# A nanobody against a bacterial EfeO-type cupredoxin-like domain

The starting design is a 119-residue nanobody that sits against strands and neighbouring loops of a bacterial EfeO-type cupredoxin-like domain-containing protein. Every structure and binding outcome here is computed, and none is measured.

Target: MAVLGLLLLPGLSTAGPSDDVPTPQQQEQRIELLMRNYDFALSDPRPIRFGVPTVIILRNQDIVPHGFQSSALPTLRIRAQGEGLTAYGIGIEGFHVDPGKTLVLHFVPESNARLTFRCDLHPQMKGELFVLEIPSA

Starting nanobody: QVQLVESGGGLVQPGGSLRLSCAASGSISGFDLTGWYRQAPGEQRESVASMTSSGKTYYADSVKGRFTISRDNAKNTVALQMNSLKPEDTAVYYCHALLKRRGKYYEYWGQGTQVTVSS

Here is the predicted structure of the unmutated complex.
């Protein structure tokens, strides 16, 4: 006597909308920038690309407030997120970050640049970040 | 006009060493950033090593501890010392610079030098 087994396999014959289009490759560039010992430290000093959504994570690891000011900022559309606050717009010249706090900046750099920045509270505290076009083959 | 000319490429066995050099027509100390990129066939050009005007350096993870970028202002050159070479380092290597001219930043590239790592 043969016993006929019933196979109940749920058929997923239809691909979802994402199967025909690769998962969007949102290149987001994230930069951790430490404010420590009255200096700026980039964990990765690698140049960033223009035209790519960019996130700077500013962490104040000192016991005093520090600034992040750049002549490049006023021309950028920035979204800044801090504890209990989001600011956004064009024309922002700089930020202050309280001791032990983190500020997250979102923007899209638009051209080749050397982005110089400084702490307006401690004039010798300066840094830089390079923006390049990375050629594709 | 800024011109960059690479030299020092060639064929080398795995585990070997090469030193690439890049001669600049302008002052190398005047570049805001200088460095080396590479491109293997069918791949995108990738950053290998860079140096800022203040002397800070960056290396791709794949080359850290094996490659060293240096600048010689007296010879007006930037160099890449490549040790412990692997077949995956095979590529055309390009010298690169960023320079501010008349208020704008421009990138400059050399013609490239072939590095082949093969037994």
């Amino acid at each position: 006597m043969a016993v006929l087994g019933l196979l109940l396999l749920p058929g997923l014959s239809t691909a979802g909308p994402s199967d025909d289009v690769p998962t969007p490759q949102q290149q987001e560039q994230r930069i951790e920038l430490l404010m420590r010992n009255y200096d700026f430290a980039l964990s990765d000093p690698r140049p960033i690309r223009f035209g790519v959504p960019t996130v700077i994570i500013l962490r104040n690891q000192d016991i005093v407030p520090h600034g992040f000011q750049s002549s490049a900022l006023p021309t950028l559309r920035i979204r800044a997120q801090g504890e209990g606050l989001t600011a956004y717009g064009i024309g922002i010249e700089g930020f202050h970050v309280d001791p032990g706090k983190t500020l997250v900046l979102h923007f899209v750099p638009e051209s080749n640049a050397r982005l110089t920045f400084r702490c307006d509270l401690h004039p010798q505290m300066k840094g830089e970040l390079f923006v390049l076009e990375i050629p594709s083959a | 006009q800024v011109q960059l000319v690479e030299s020092g490429g060639g064929l080398v066995q795995p585990g070997g060493s090469l030193r690439l050099s890049c001669a600049a027509s302008g002052s190398i100390s005047g570049f805001d950033l200088t460095g080396w990129y590479r491109q293997a066939p069918g791949e995108q050009r990738e950053s290998v090593a860079s140096m800022t005007s203040s002397g800070k350096t960056y290396y791709a993870d794949s080359v850290k501890g094996r490659f060293t970028i240096s600048r010689d202002n007296a010879k007006n050159t930037v160099a890449l010392q490549m040790n412990s070479l692997k077949p995956e380092d095979t590529a055309v290597y390009y010298c690169h610079a960023l320079l501010k001219r008349r208020g704008k930043y421009y990138e400059y590239w050399g013609q490239g030098t072939q590095v082949t790592v093969s037994s």

Numbering is sequential along each chain and follows no antibody scheme. Binder L33, T52, H96 and L98 cover a hydrophobic patch formed by target F130 and L132. Nearby, binder D32 forms a salt bridge with target R114, and binder Y105 lies along target N112 to R114. Binder Y58, E107 and W109 reach target loop residues P45, E133 and P135, respectively. Each step modifies the parent, the best design so far.

## The hydrophobic patch and its borders

The first step combines Y58->G and Y105->W, replacing the tyrosines that rest on target P45 and on target N112, A113 and R114. According to the prediction, the pair makes the binder worse at holding the target. The binder shifts: its G58 only grazes the target loop, its W105 lies on target R114 and F130, and its E107 leaves target L132. New contacts elsewhere apparently do not compensate, and either substitution could be responsible.

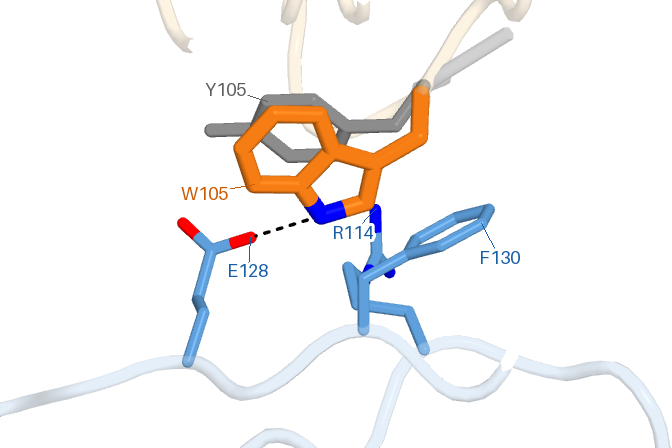
Y105->W near target R114, E128 and F130, with the parent laid onto the new pose (old side chain gray, new orange, target blue). Only one of the repeated predictions is pictured each time, with dashes for its possible hydrogen bonds; the description keeps to bonds found in a majority of the models.

L33->I and Y58->F next alter the side chains touching target F130 and P45, respectively. They leave the nanobody a weaker binder in the prediction. No reliable pose emerges, so contacts cannot explain the cost of these conservative changes.

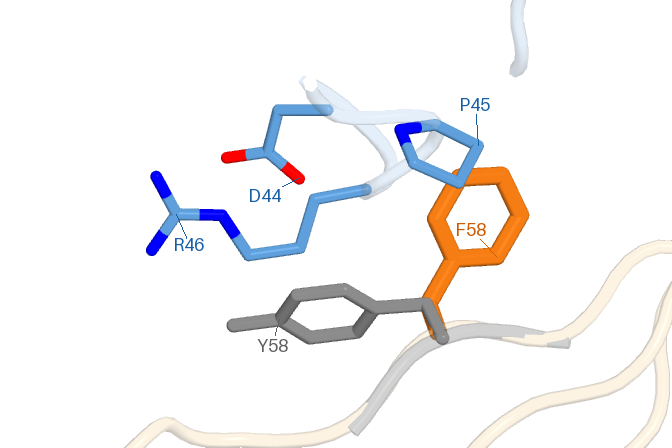
Y58->F laid onto the parent's pose, near target D44, P45 and R46.

L98->N puts a polar amide in place of the leucine lying across target F130 and L132. The computed outcome is a large loss of binding. The variant cannot be placed with confidence, but asparagine is probably a poor cover for such nonpolar side chains.

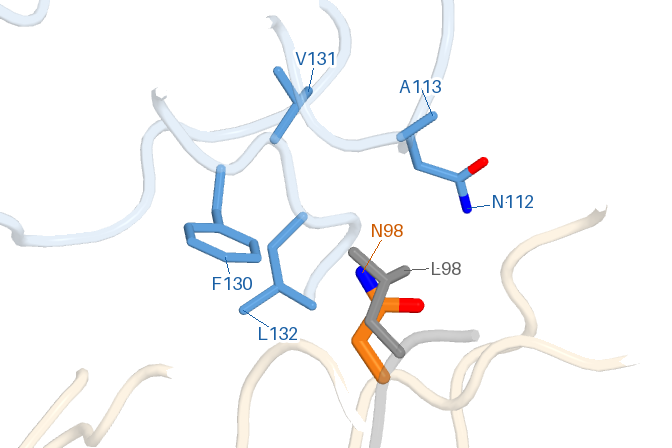
L98->N beside target F130, V131 and L132.

L33->A shortens another leucine that touches target F130, and the predicted call is no real difference. Binder A33 still reaches F130, while binder R45 and K56 gain hydrogen bonds to target R46 and K126. Leucine's full bulk seems unnecessary here, but without a gain the parent stays.

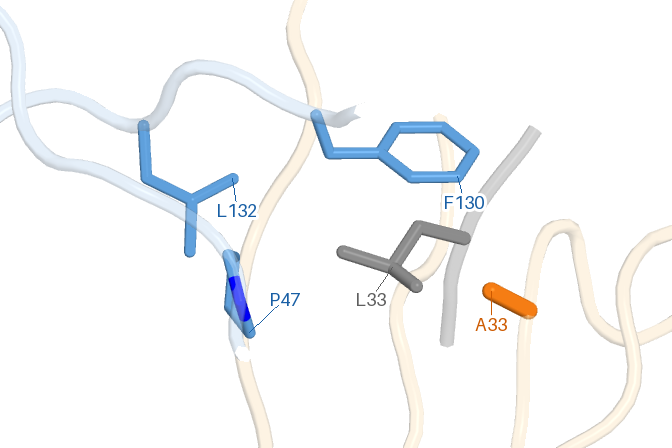
L33->A with target P47, F130 and L132.

L98->E brings a charge to the position covering target F130 and L132. The prediction makes this binder far worse at holding the target, and gives it no dependable pose. As with asparagine, the likely cost is taking a polar group out of water without offering it a partner.

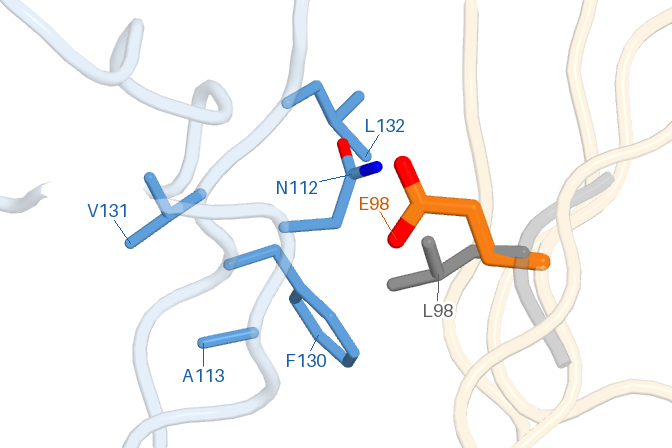
L98->E laid onto the parent's pose, near target F130 and L132.

L33->Y enlarges a residue touching target F130, while S50->M lengthens one with no steady target contact. Together they leave a weaker predicted binder whose placement is uncertain. Crowding by the tyrosine is plausible, although this step does not isolate it.

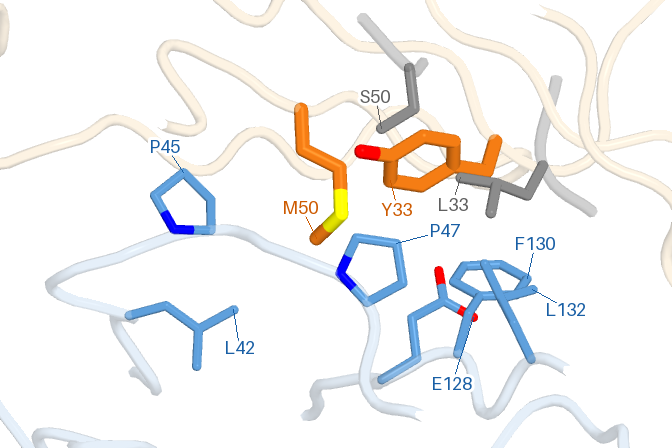
L33->Y and S50->M among target P45, P47, F130 and L132.

## Around target N112, R114 and E133

Y105->Q removes the ring lying along target N112, A113 and R114. The modelled outcome is a large loss of binding, with no well-defined pose. In this parent, a flexible amide apparently cannot replace the ring's broad packing surface.

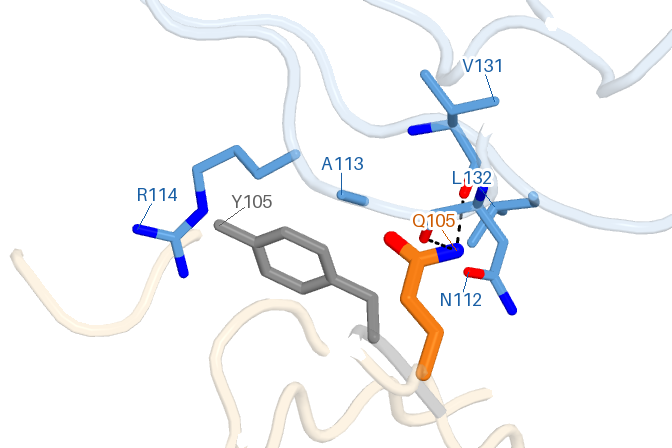
Y105->Q beside target N112, A113 and R114.

E107->D shortens a residue that touches target L132 and E133 and hydrogen-bonds to the E133 backbone, close to that residue's like charge. The predicted call is better, and this variant becomes the parent. Binder D107 keeps those interactions and adds a hydrogen bond to target N112. The pose shifts, bringing in the framework: binder R45 makes a backbone hydrogen bond with target R49 and rests on target I134, while binder W109 bonds to the target E133 backbone. Since the like charges remain close, the benefit probably comes from a better fit.

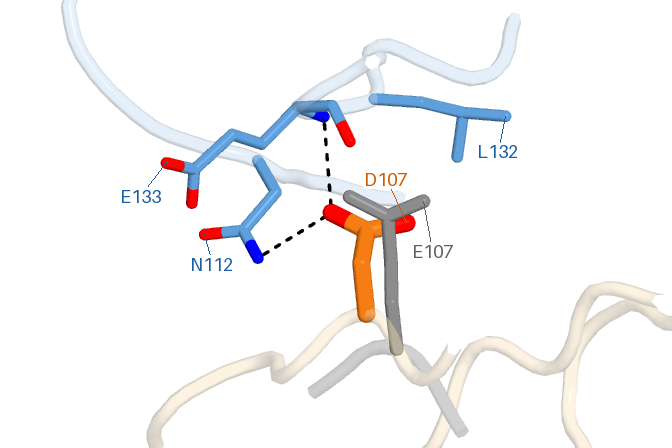
E107->D with target N112, L132 and E133.

L98->P and Y105->T replace the leucine on target F130 and L132 and the tyrosine along target N112 to R114, which now also has a backbone hydrogen bond to N112. According to the prediction, the pair makes the binder much worse at holding the target. No trustworthy pose results. Proline may distort the start of CDR3 and threonine may cover too little, but their effects cannot be separated.

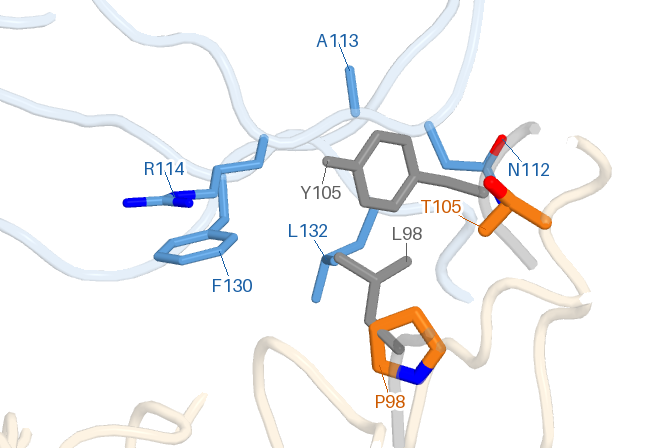
L98->P and Y105->T laid onto the parent's pose, near target N112, R114, F130 and L132.

D32->E lengthens an aspartate that, in the shifted parent, only brushes target R114 and F130. It leaves the nanobody a stronger predicted binder and is carried forward. Binder E32 restores the salt bridge with target R114, probably because the extra methylene lets the same charge reach farther.

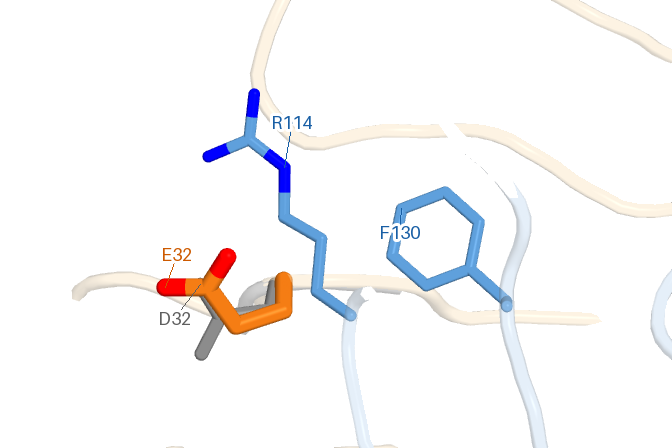
D32->E beside target R114 and F130.

Y58->L and Y105->L exchange the rings on target P45 and target N112 to R114 for aliphatic side chains. The computed outcome is no real change in binding, and the parent is retained. Binder L58 still covers P45, and binder L105 keeps target N112 and A113 but loses R114 and the backbone hydrogen bond. Binder Q39 gains a hydrogen bond to the target S136 backbone, and binder E46 a salt bridge with target R46, which may offset those losses.

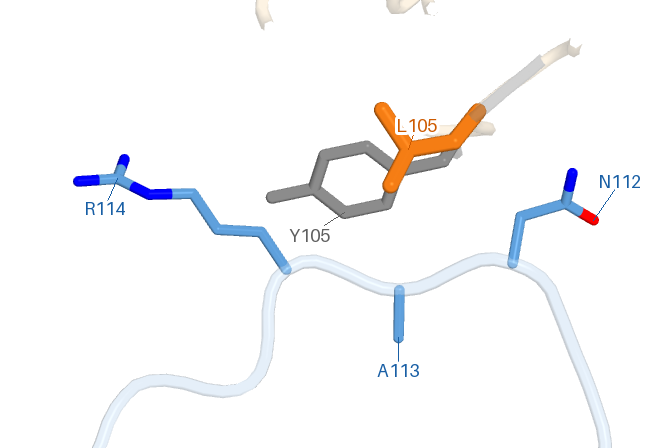
Y105->L with target N112, A113 and R114.

Y105->E places an acid where the tyrosine lies along target N112 to R114. The predicted call is far worse, and the pose is unresolved. A nearby arginine does not guarantee a useful salt bridge, and the cost of partly burying a carboxylate may dominate here.

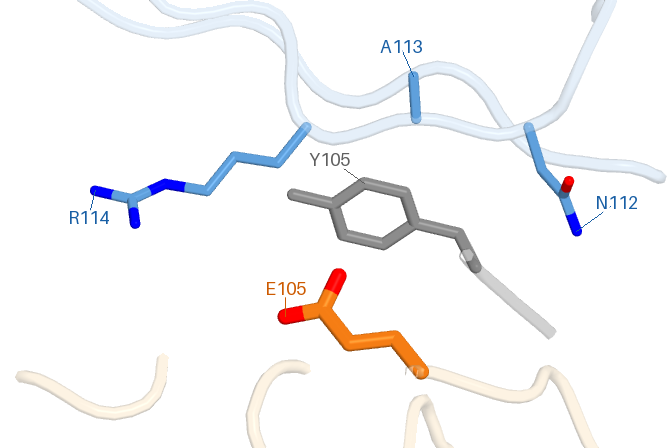
Y105->E laid onto the parent's pose, near target N112, A113 and R114.

## Target L132 and the P45 loop

Y58->N changes the contact with target P45, while D107->Y replaces the aspartate that touches target L132 and hydrogen-bonds to target N112 and E133. The pair is predicted to make the binder far worse at holding the target. Binder N58 still meets P45, but binder Y107 trades the aspartate's hydrogen bonds for one to the target V131 backbone and lies on target A113 and L132. Binder H96 loses L132, and binder Y105 no longer rests on N112. The new ring may displace its neighbours, though N58 could share the blame.

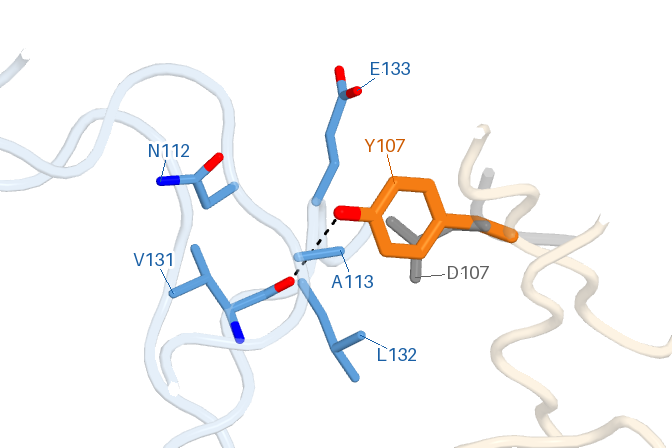
D107->Y among target N112, A113, V131, L132 and E133.

H96->F alters a contact with target L132, and Y105->Q again removes the ring along target N112 to R114. The pair leaves an about equally good predicted binder, so the parent stands. Binder F96 stays on L132, joined by binder Y37, while binder Q105 touches target A113 and bonds to the target R114 backbone. Binder L33 and L98 lose target L132 and F130, respectively. The contrast with Y105->Q alone suggests that context matters: either F96 or the inherited E32 and D107 could make glutamine tolerable.

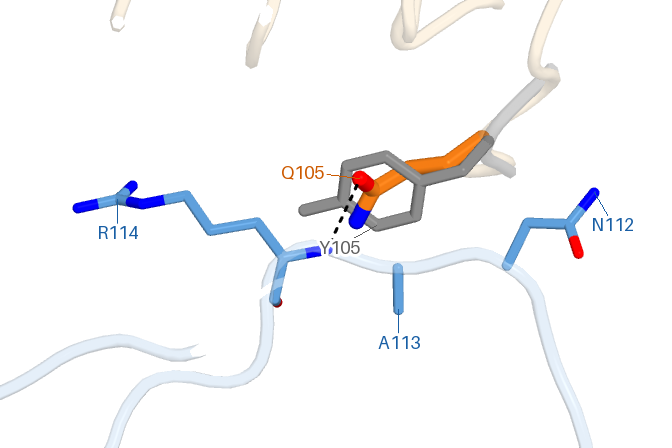
Y105->Q near target N112, A113 and R114.

L33->Y, this time alone, enlarges a leucine that now touches both target F130 and L132. The modelled outcome is a large loss of binding, without a credible pose. Given the earlier tolerance of alanine, limited room is a reasonable explanation.

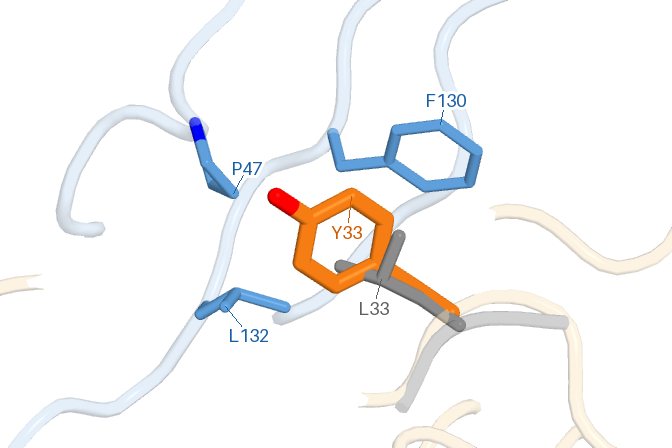
L33->Y with target P47, F130 and L132.

S50->F enlarges a serine that scarcely reaches target P47, and D107->V removes the acid beside target N112, L132 and E133. The predicted call is better, and both are kept. Binder F50 lies across target P45, R46 and P47, and binder Y58 also gains R46. Binder V107 fits against target N112, L132 and E133 without the aspartate's hydrogen bonds, while binder H96 loses L132. Fuller coverage of the proline-containing loop and relief of charge repulsion are both plausible contributors, but neither is isolated.

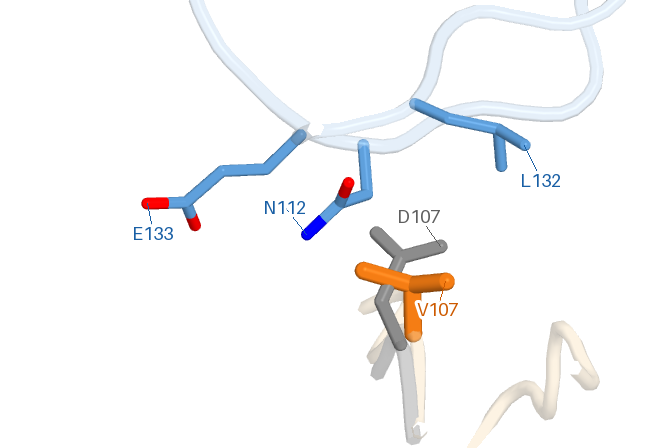
D107->V beside target N112, L132 and E133.

## The whole interface

The best design overall carries D32->E, S50->F and E107->V. It is predicted to bind far better than the starting nanobody, with a confidently modelled interface.

Final nanobody: QVQLVESGGGLVQPGGSLRLSCAASGSISGFELTGWYRQAPGEQRESVAFMTSSGKTYYADSVKGRFTISRDNAKNTVALQMNSLKPEDTAVYYCHALLKRRGKYYVYWGQGTQVTVSS

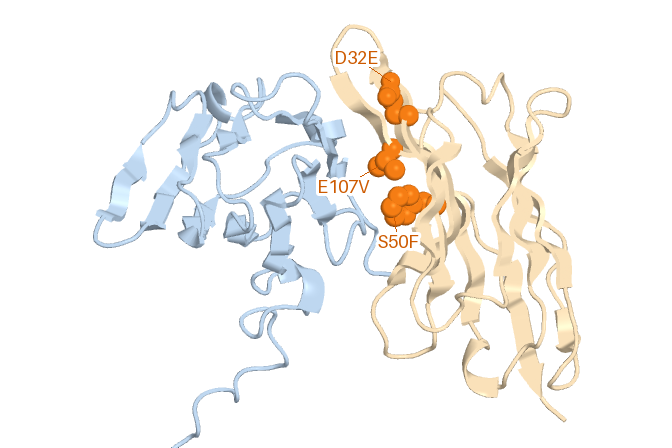
The final complex, with the target pale blue, the binder pale orange and side chains that differ from the start as orange spheres.

The predictions favor a nonpolar cover for target F130 and L132, with leucine at binder position 98 and leucine or the smaller alanine at 33. At the border, they favor glutamate at binder 32 to reach target R114, and tyrosine at binder 105 along target N112 to R114, where leucine or glutamine is tolerated in particular combinations. A compact residue at binder 107 is preferred, with valine performing best in company with phenylalanine at 50 against target P45 to P47. Binder framework residues Y37, Q39, R45 and W109 extend the interface along target E133 to S136.

The predictions disfavor asparagine or glutamate at binder 98, tyrosine at 33 and glutamate at 105. Proline at 98 and a bulky ring at 107 also look best avoided, although that evidence comes only from paired substitutions.